Q: What chemical problem does this site on the DUF3127 domain-containing protein from the PVC group pose?

A: Its strands mix aromatic side chains with lysines, arginines and glutamates. A binder has to cover greasy surfaces without stranding the charges beside them.

Q: The binder is a nanobody, and both chains are numbered sequentially, without an antibody scheme.

Target: MASNTYEMTGAVKTIFEPMTFPSGFTKREFLLAMEDDYPQDVKFTCVKERASQLDRVTLGDRVNVAFRVRCREWQGKYFVDLEAFRIDKVEGDGSSIEYEGGGSVEPMDDPTPF

Starting nanobody: QVQLVETGGGLVQAGGSLRLSCAASGNISSFDMVGWYRQAPGKQRELVAAIWGIDDIDYADSVQGRFTISRDNAKNAVYLQMNSLTPEDTAVYFCNAELALPPFGGEMYEYWGQGTQVTVSS

Co-folded model of the target and the binder:
Amino acid sequence: MASNTYEMTGAVKTIFEPMTFPSGFTKREFLLAMEDDYPQDVKFTCVKERASQLDRVTLGDRVNVAFRVRCREWQGKYFVDLEAFRIDKVEGDGSSIEYEGGGSVEPMDDPTPF
Amino acid sequence: QVQLVETGGGLVQAGGSLRLSCAASGNISSFDMVGWYRQAPGKQRELVAAIWGIDDIDYADSVQGRFTISRDNAKNAVYLQMNSLTPEDTAVYFCNAELALPPFGGEMYEYWGQGTQVTVSS
Repeated sequence: MASNTYEMTGAVKTIFEPMTFPSGFTKREFLLAMEDDYPQDVKFTCVKERASQLDRVTLGDRVNVAFRVRCREWQGKYFVDLEAFRIDKVEGDGSSIEYEGGGSVEPMDDPTPF
Repeated sequence: QVQLVETGGGLVQAGGSLRLSCAASGNISSFDMVGWYRQAPGKQRELVAAIWGIDDIDYADSVQGRFTISRDNAKNAVYLQMNSLTPEDTAVYFCNAELALPPFGGEMYEYWGQGTQVTVSS
């Protein structure tokens, strides 16, 4: 159900070590710090090829995460997973914001090979 | 403890069809992966078909287009529809499920059925 998709923007706080099952199925988790007066860390899960996209992300990067919500039940407990399927960097690190008068072009518009 | 029980194996002539069923004692929708492996005599066990996460499905090249994996959460079962069978499909077929529980670095579980024999005669 493609209509059940959500997005969240925040800073990457932690990228955990990948978990690989005997089948070759790979999961990787990361924390995204919300920008709020009372900041919260939100855990996301990447699976398959999407886990390797985290190799291009550095702690502190500001990213937009597109995800779906999955709820699993196990032995009377309920676990909610936020399964990320797209992770896009949003503007650089913020140094460009401190340089509001300088006029250097910020390279967040890297030429994309189409 | 989760138990997986396969049924539906048997003897069939080449070109025929079989449907394998895997009944689970646990909640099948909770697994990160459910799937089917097979092992022919003298060969390594190989992945045949799998459902990953919400609805991501993969097939081995050798069965693509002939086999269909499906999951029925209401019946708590996983199925493998096998069409256009050849003698090279002869093997023991195993149901498999894998689960990692949150939170960070949580417990990982792997479950196997005892297998069901599929024999395809020429």

What kind of evidence is there?

A: Every structure and binding change here is computed, not measured.

Q: Do p.Glu98Asn and p.Met108Ile make the starting design stickier to the target?

A: No, it is predicted to be about equally sticky, so neither mutation is kept. In CDR3, Asn98 still touches target Phe21 but loses the glutamate's hydrogen bonds to Ser23. Ile108 covers target Met19 and Phe21 as methionine does. Those hydrogen bonds seem dispensable in this pairing.

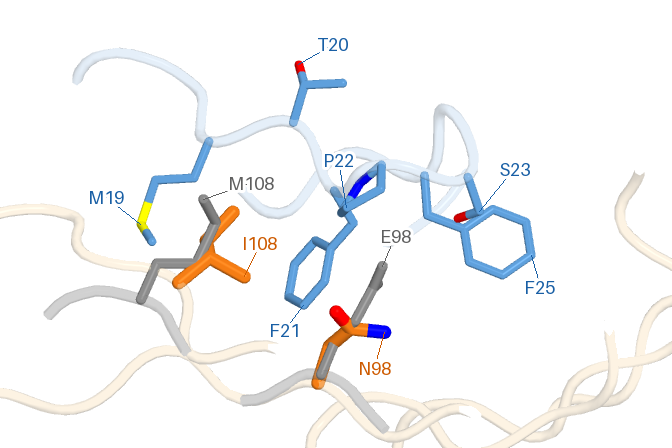
Close-up of p.Glu98Asn and p.Met108Ile near target Met19, Phe21 and Ser23, with old side chains gray, new ones orange and target residues blue. In every panel, a dashed line is a polar contact in that particular model; the text counts only contacts that most of the models share.

Q: Are p.Ser30Glu and p.Phe104Tyr bad news for binding?

A: Yes, predicted binding suffers. Ser30 in CDR1 hydrogen-bonds to target Arg72 and the backbone of Glu73, while Phe104 in CDR3 rests against target Phe16 and Lys43. The variant has no reliable modelled position, so its new contacts are unknown.

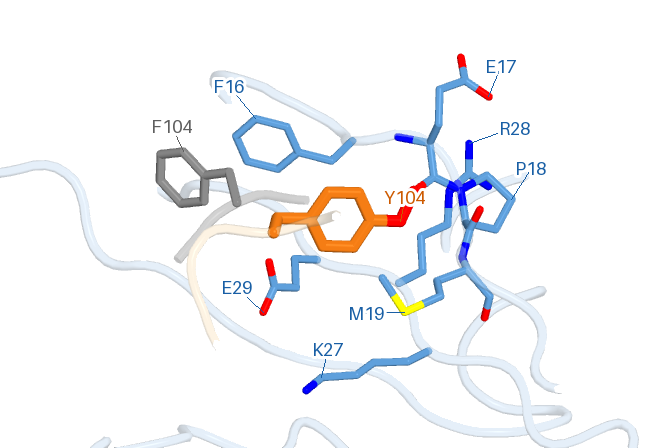
Close-up of p.Phe104Tyr near target Phe16, Met19 and Glu29.

Q: The claim is that p.Ser30Tyr with p.Asp58Glu impairs recognition of the target. True?

A: True, according to the prediction. Tyrosine is far bulkier than Ser30, and glutamate lengthens the CDR2 side chain that forms a salt bridge with target Lys48. Either could spoil the fit, but the complex is too uncertain to tell.

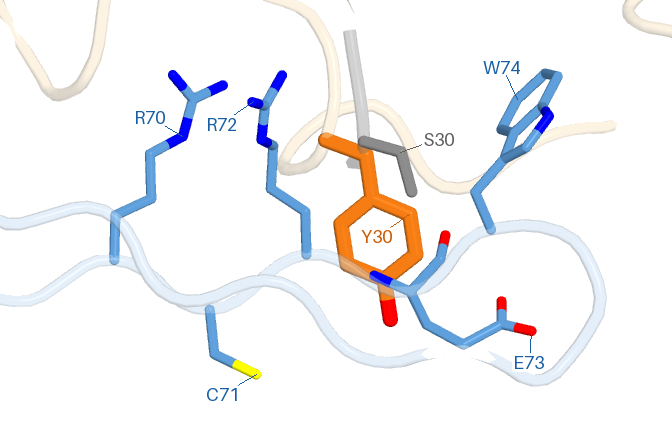
Close-up of p.Ser30Tyr near target Arg70, Arg72 and Glu73.

Q: Up, down or flat: where does binding go with p.Asp32Leu and p.Pro103Asn?

A: Down, as computed. Asp32 in CDR1 lies against target Phe21 and Phe25 and forms salt bridges with Lys27 and Arg72. Leucine has a similar shape but no charge. Pro103 has no lasting contact, though it may stiffen CDR3. No dependable arrangement emerges.

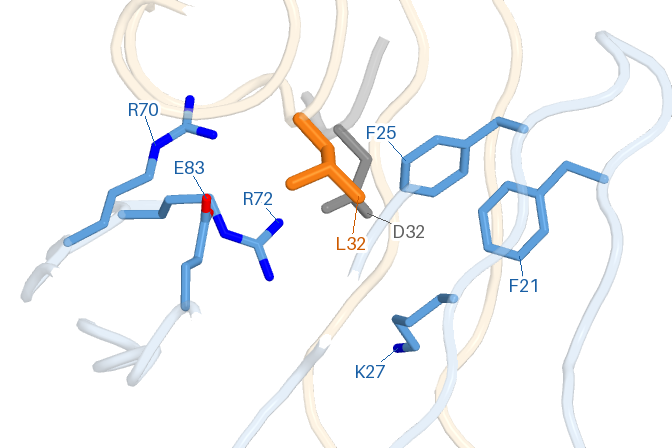
Close-up of p.Asp32Leu near target Phe21, Lys27 and Arg72.

Q: With p.Asp32Phe and p.Phe104His, is binding tightened or loosened?

A: Loosened, by the look of the prediction. A ring at binder position 32 might suit the target's phenylalanines, but cannot supply Asp32's salt bridges. Histidine also makes position 104 more polar. The variant cannot be placed with confidence.

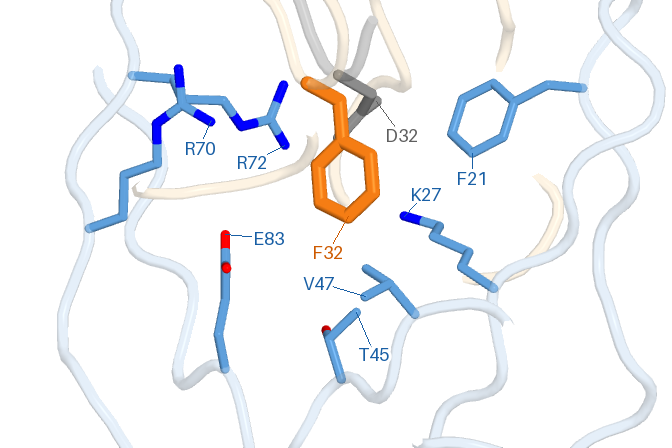
Close-up of p.Asp32Phe near target Phe21, Lys27 and Arg72.

Q: Do p.Asp32Met and p.Asp55Asn make the binder stickier?

A: No, less sticky in the prediction, with no trustworthy complex. Both mutations remove a negative charge, since Asp55 in CDR2 pairs with target Arg68. Methionine's flexibility and asparagine's hydrogen bonding apparently fail to compensate.

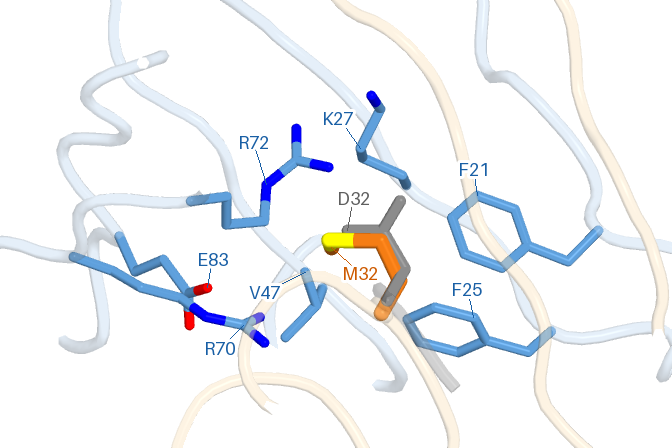
Close-up of p.Asp32Met near target Phe25, Lys27 and Arg72.

Q: Is the pair p.Asp32Tyr and p.Asp56Gln bad news?

A: Yes, binding is expected to suffer. Asp56 in CDR2 leans on target Lys48. Both replacements can hydrogen-bond, but neither carries a charge to meet the target's lysines. How the variant sits is unresolved.

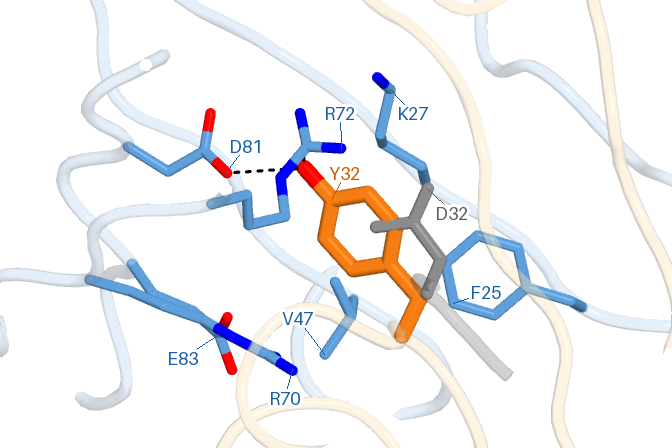
Close-up of p.Asp32Tyr near target Phe25, Lys27, Arg70 and Arg72.

Q: Suppose p.Asp32Ala with p.Gly106Ile impairs recognition. Is that true?

A: True, predicted recognition is impaired, and the starting design remains the running best. Gly106 in CDR3 has no stable contact, though isoleucine could restrict the loop. Even small alanine at binder position 32 gives no convincing complex, which suggests that lost charge matters beyond any crowding.

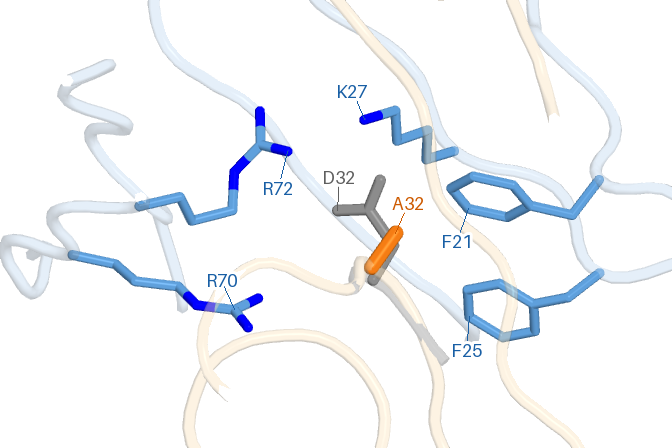
Close-up of p.Asp32Ala near target Phe21, Lys27 and Arg72.

Q: Up, down or flat for p.Met33Ala with p.Asp56Leu?

A: Up, by a large predicted margin, and both carry forward into the running best. In CDR1, Met33 only grazes target Ser23, whereas Ala33 sits against Phe25. Leu56 extends the aspartate's contact with target Lys48 to Val47 and Arg50, and binder Asp55 gains a salt bridge to Arg50. Lysine and arginine have hydrocarbon stems, which may explain why leucine suits this charged patch. Neither mutation can take sole credit.

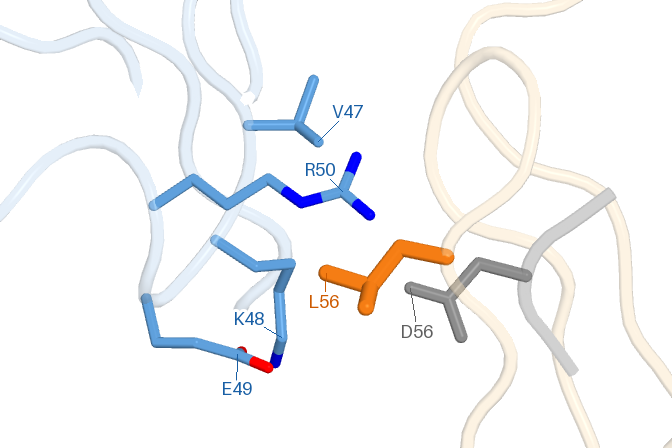
Close-up of p.Asp56Leu near target Val47, Lys48 and Arg50.

Q: Do p.Asp32Glu and p.Leu56Gly tighten or loosen binding relative to that design?

A: They loosen it greatly, going by the prediction. Glu32 preserves the salt bridges, which now involve target Lys27, Arg70 and Arg72, but approaches the negative Asp81. Gly56 gives up all of leucine's packing. Repulsion and lost coverage may both contribute.

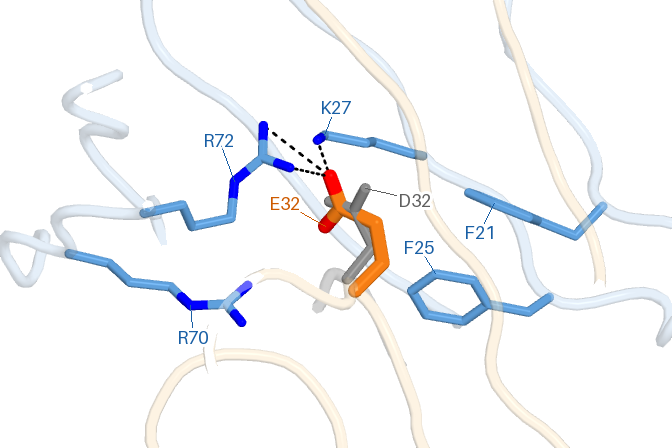
Close-up of p.Asp32Glu near target Lys27, Arg70 and Arg72.

Q: Is the binder stickier with p.Ser30Gln and p.Gly53Asp?

A: No, it is predicted to be far less sticky. Glutamine outgrows the serine that bonds to the backbone of target Glu73. Gly53 in CDR2 skims target Val47, Arg70 and Glu83, where aspartate could meet crowding or repulsion. Without a credible complex, these remain guesses.

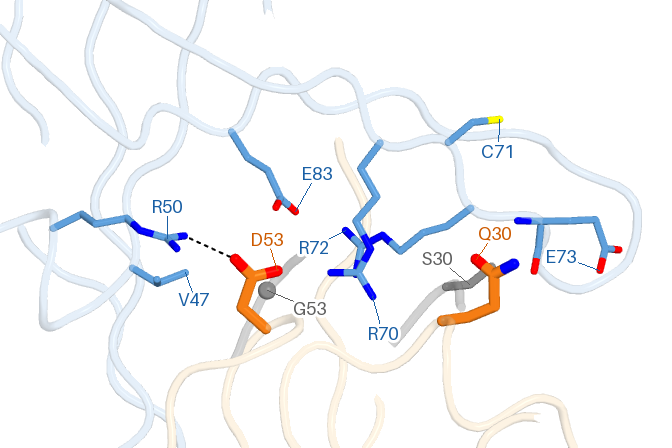
Close-up of p.Gly53Asp and p.Ser30Gln near target Val47, Arg70, Glu73 and Glu83.

Q: Are p.Asp32Tyr and p.Ala100Ser bad news?

A: Yes, predicted binding suffers badly. Tyr32 packs broadly and hydrogen-bonds to target Glu83, but the salt bridges vanish, and binder Ala33 loses target Phe25. In CDR3, Ser100 trades alanine's contact with target Met19 for a hydrogen bond to Lys27. Neutral contacts seem a poor substitute for the charge pairing.

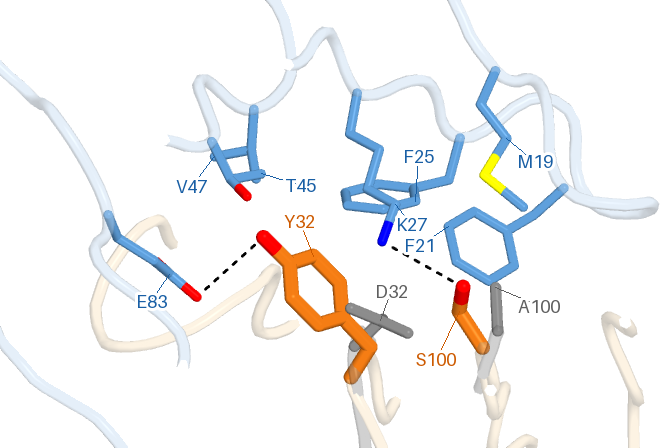
Close-up of p.Asp32Tyr and p.Ala100Ser near target Phe21, Phe25, Lys27 and Glu83.

Q: True or not: p.Ser30Lys with p.Leu56Glu impairs recognition?

A: True, and severely in the prediction. Another long side chain replaces Ser30, this time a positive one near the target's arginines, while a charged group replaces Leu56's greasy tip. No reliable structure shows which matters more.

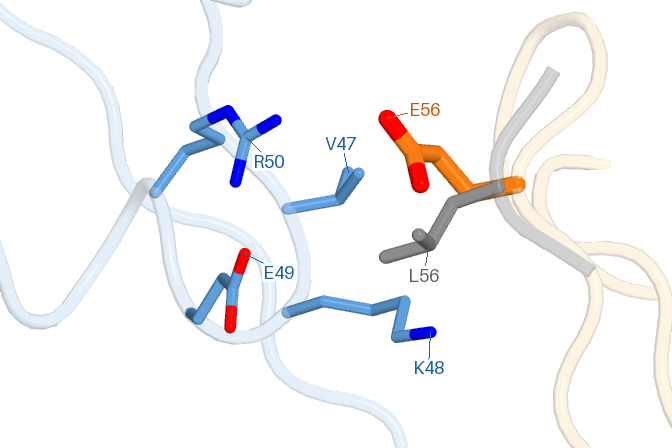
Close-up of p.Leu56Glu near target Val47, Lys48, Glu49 and Arg50.

Q: Up, down or flat with p.Asp55Tyr and p.Leu101Phe?

A: Sharply down, as modelled. Tyr55 touches target Arg68 but forfeits the aspartate's salt bridges to Arg50 and Arg68. Phe101 in CDR3 meets target Trp74, as leucine does, while binder Ala100 loses its backbone hydrogen bond to target Arg72. The missing charge is a plausible cause, though a shift in CDR3 could contribute.

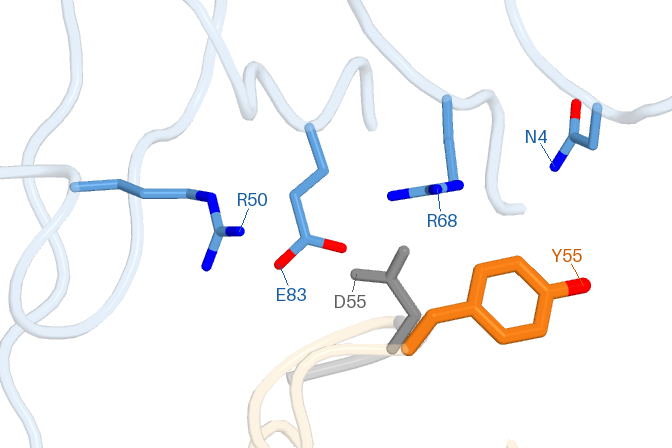
Close-up of p.Asp55Tyr near target Arg50, Arg68 and Glu83.

Q: With p.Trp52Tyr and p.Leu101Pro, is binding tightened or loosened?

A: Tightened, the prediction suggests, and both join the running best. Tyr52 in CDR2 keeps tryptophan's contacts with target Phe25 and Lys48, and Pro101 stays against target Trp74. Binder Asp58 regains its salt bridge to Lys48, but it also does so in variants that fare poorly. The contacts explain little here; proline may help hold the loop in shape.

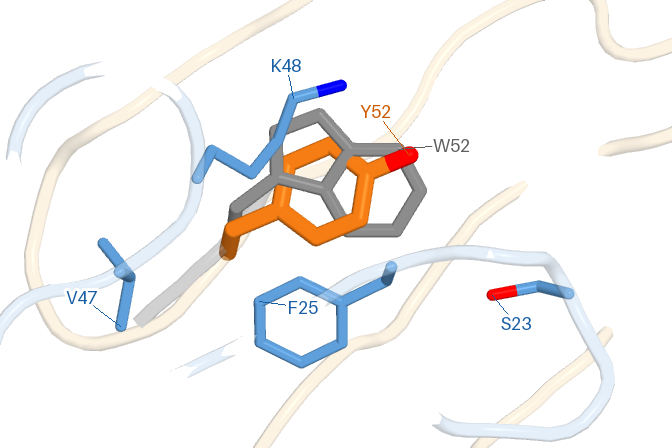
Close-up of p.Trp52Tyr near target Phe25, Val47 and Lys48.

Q: Do p.Leu56Asp and p.Gly106Phe make that design stickier?

A: No, less sticky by the prediction. Asp56 forms salt bridges with target Lys48 and Arg50, but loses leucine's packing on Val47, Glu49 and Arg50. Binder Asp55 also loses its bridge to Arg50, and Asp32 its bridge to target Arg70. Phe106, like glycine, merely brushes target Met19. Position 56 appears better used for packing than for more charge.

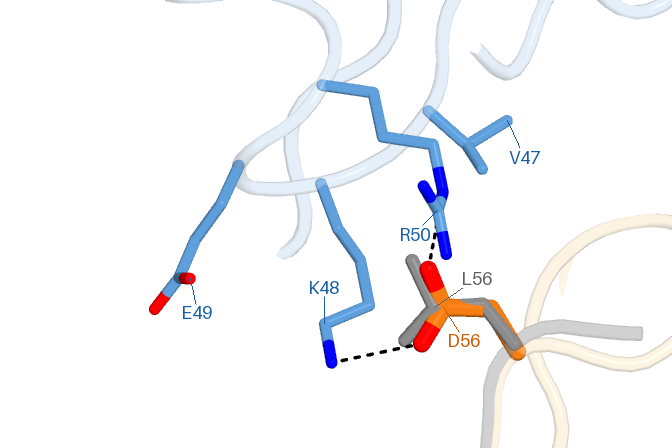
Close-up of p.Leu56Asp near target Val47, Lys48 and Arg50.

Q: Are p.Ala100Asp and p.Phe104Gly bad news?

A: No, good news: predicted binding rises, and both enter the running best. Asp100 gives up target Met19, keeps Phe21 and the backbone hydrogen bond to Arg72, and adds a salt bridge to Lys27. Gly104 abandons the ring's contacts, by now with target Met19 and Glu29, while binder Pro102 settles against target Arg72 and Trp74. The new charge pair, a freer loop or both may be responsible.

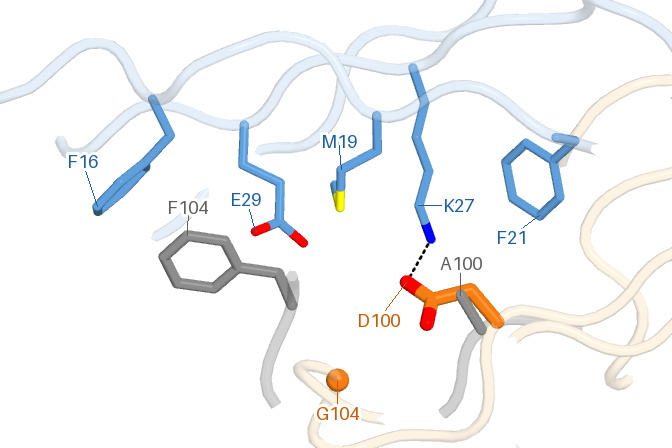
Close-up of p.Ala100Asp and p.Phe104Gly near target Met19, Phe21, Lys27 and Glu29.

Q: Would p.Tyr52Gly with p.Asp100Glu impair recognition?

A: Yes, the predicted impairment is large. Glycine removes the ring covering target Phe25, Val47 and Lys48, while glutamate lengthens the acid paired with target Lys27. The complex becomes too uncertain to separate their effects.

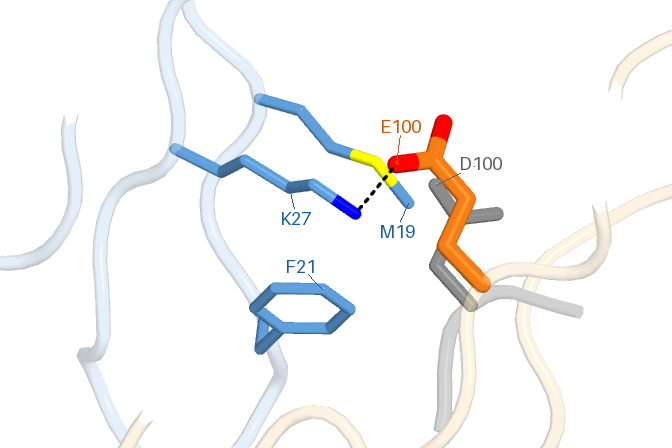
Close-up of p.Asp100Glu near target Met19, Phe21 and Lys27.

Q: Which design comes out best overall?

A: The one combining p.Met33Ala, p.Trp52Tyr, p.Asp56Leu, p.Ala100Asp, p.Leu101Pro and p.Phe104Gly. It is predicted to bind far better than the starting design, and its interface is modelled with confidence.

Its sequence: QVQLVETGGGLVQAGGSLRLSCAASGNISSFDAVGWYRQAPGKQRELVAAIYGIDLIDYADSVQGRFTISRDNAKNAVYLQMNSLTPEDTAVYFCNAELDPPPGGGEMYEYWGQGTQVTVSS

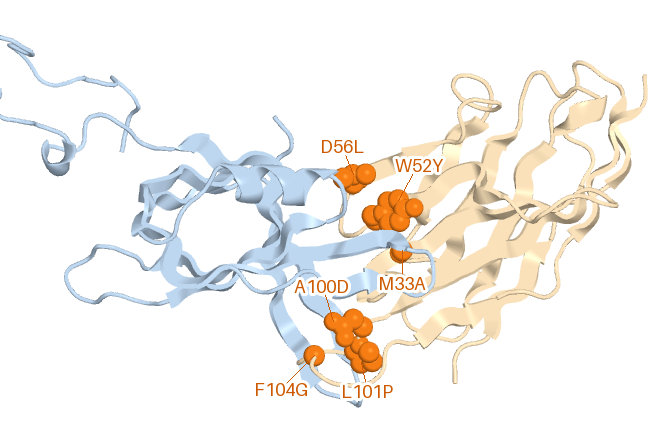
The whole final complex, with the target pale blue, the binder pale orange and side chains that differ from the start as orange spheres.

Q: What does this target want from a binder?

A: The predictions favor short acids facing its basic residues: binder Asp32 at target Lys27 and Arg72, Asp55 at Arg50 and Arg68, and Asp100 at Lys27. Around these they favor nonpolar coverage. Binder Ala33 and the ring of Tyr52 meet target Phe25, Leu56 lies along Val47 to Arg50, and the prolines at binder positions 101 to 103 cover target Trp74 and Phe79. Small Ser30 holds the CDR1 stretch that hydrogen-bonds along target Arg70 to Glu73.

Because every trial pairs mutations, these preferences are inferences. On the binder, they argue against replacing Asp32 or Asp55, enlarging Ser30 or Gly53, stripping the ring from position 52, or exchanging Leu56 for glycine or an acid, even one that makes new salt bridges.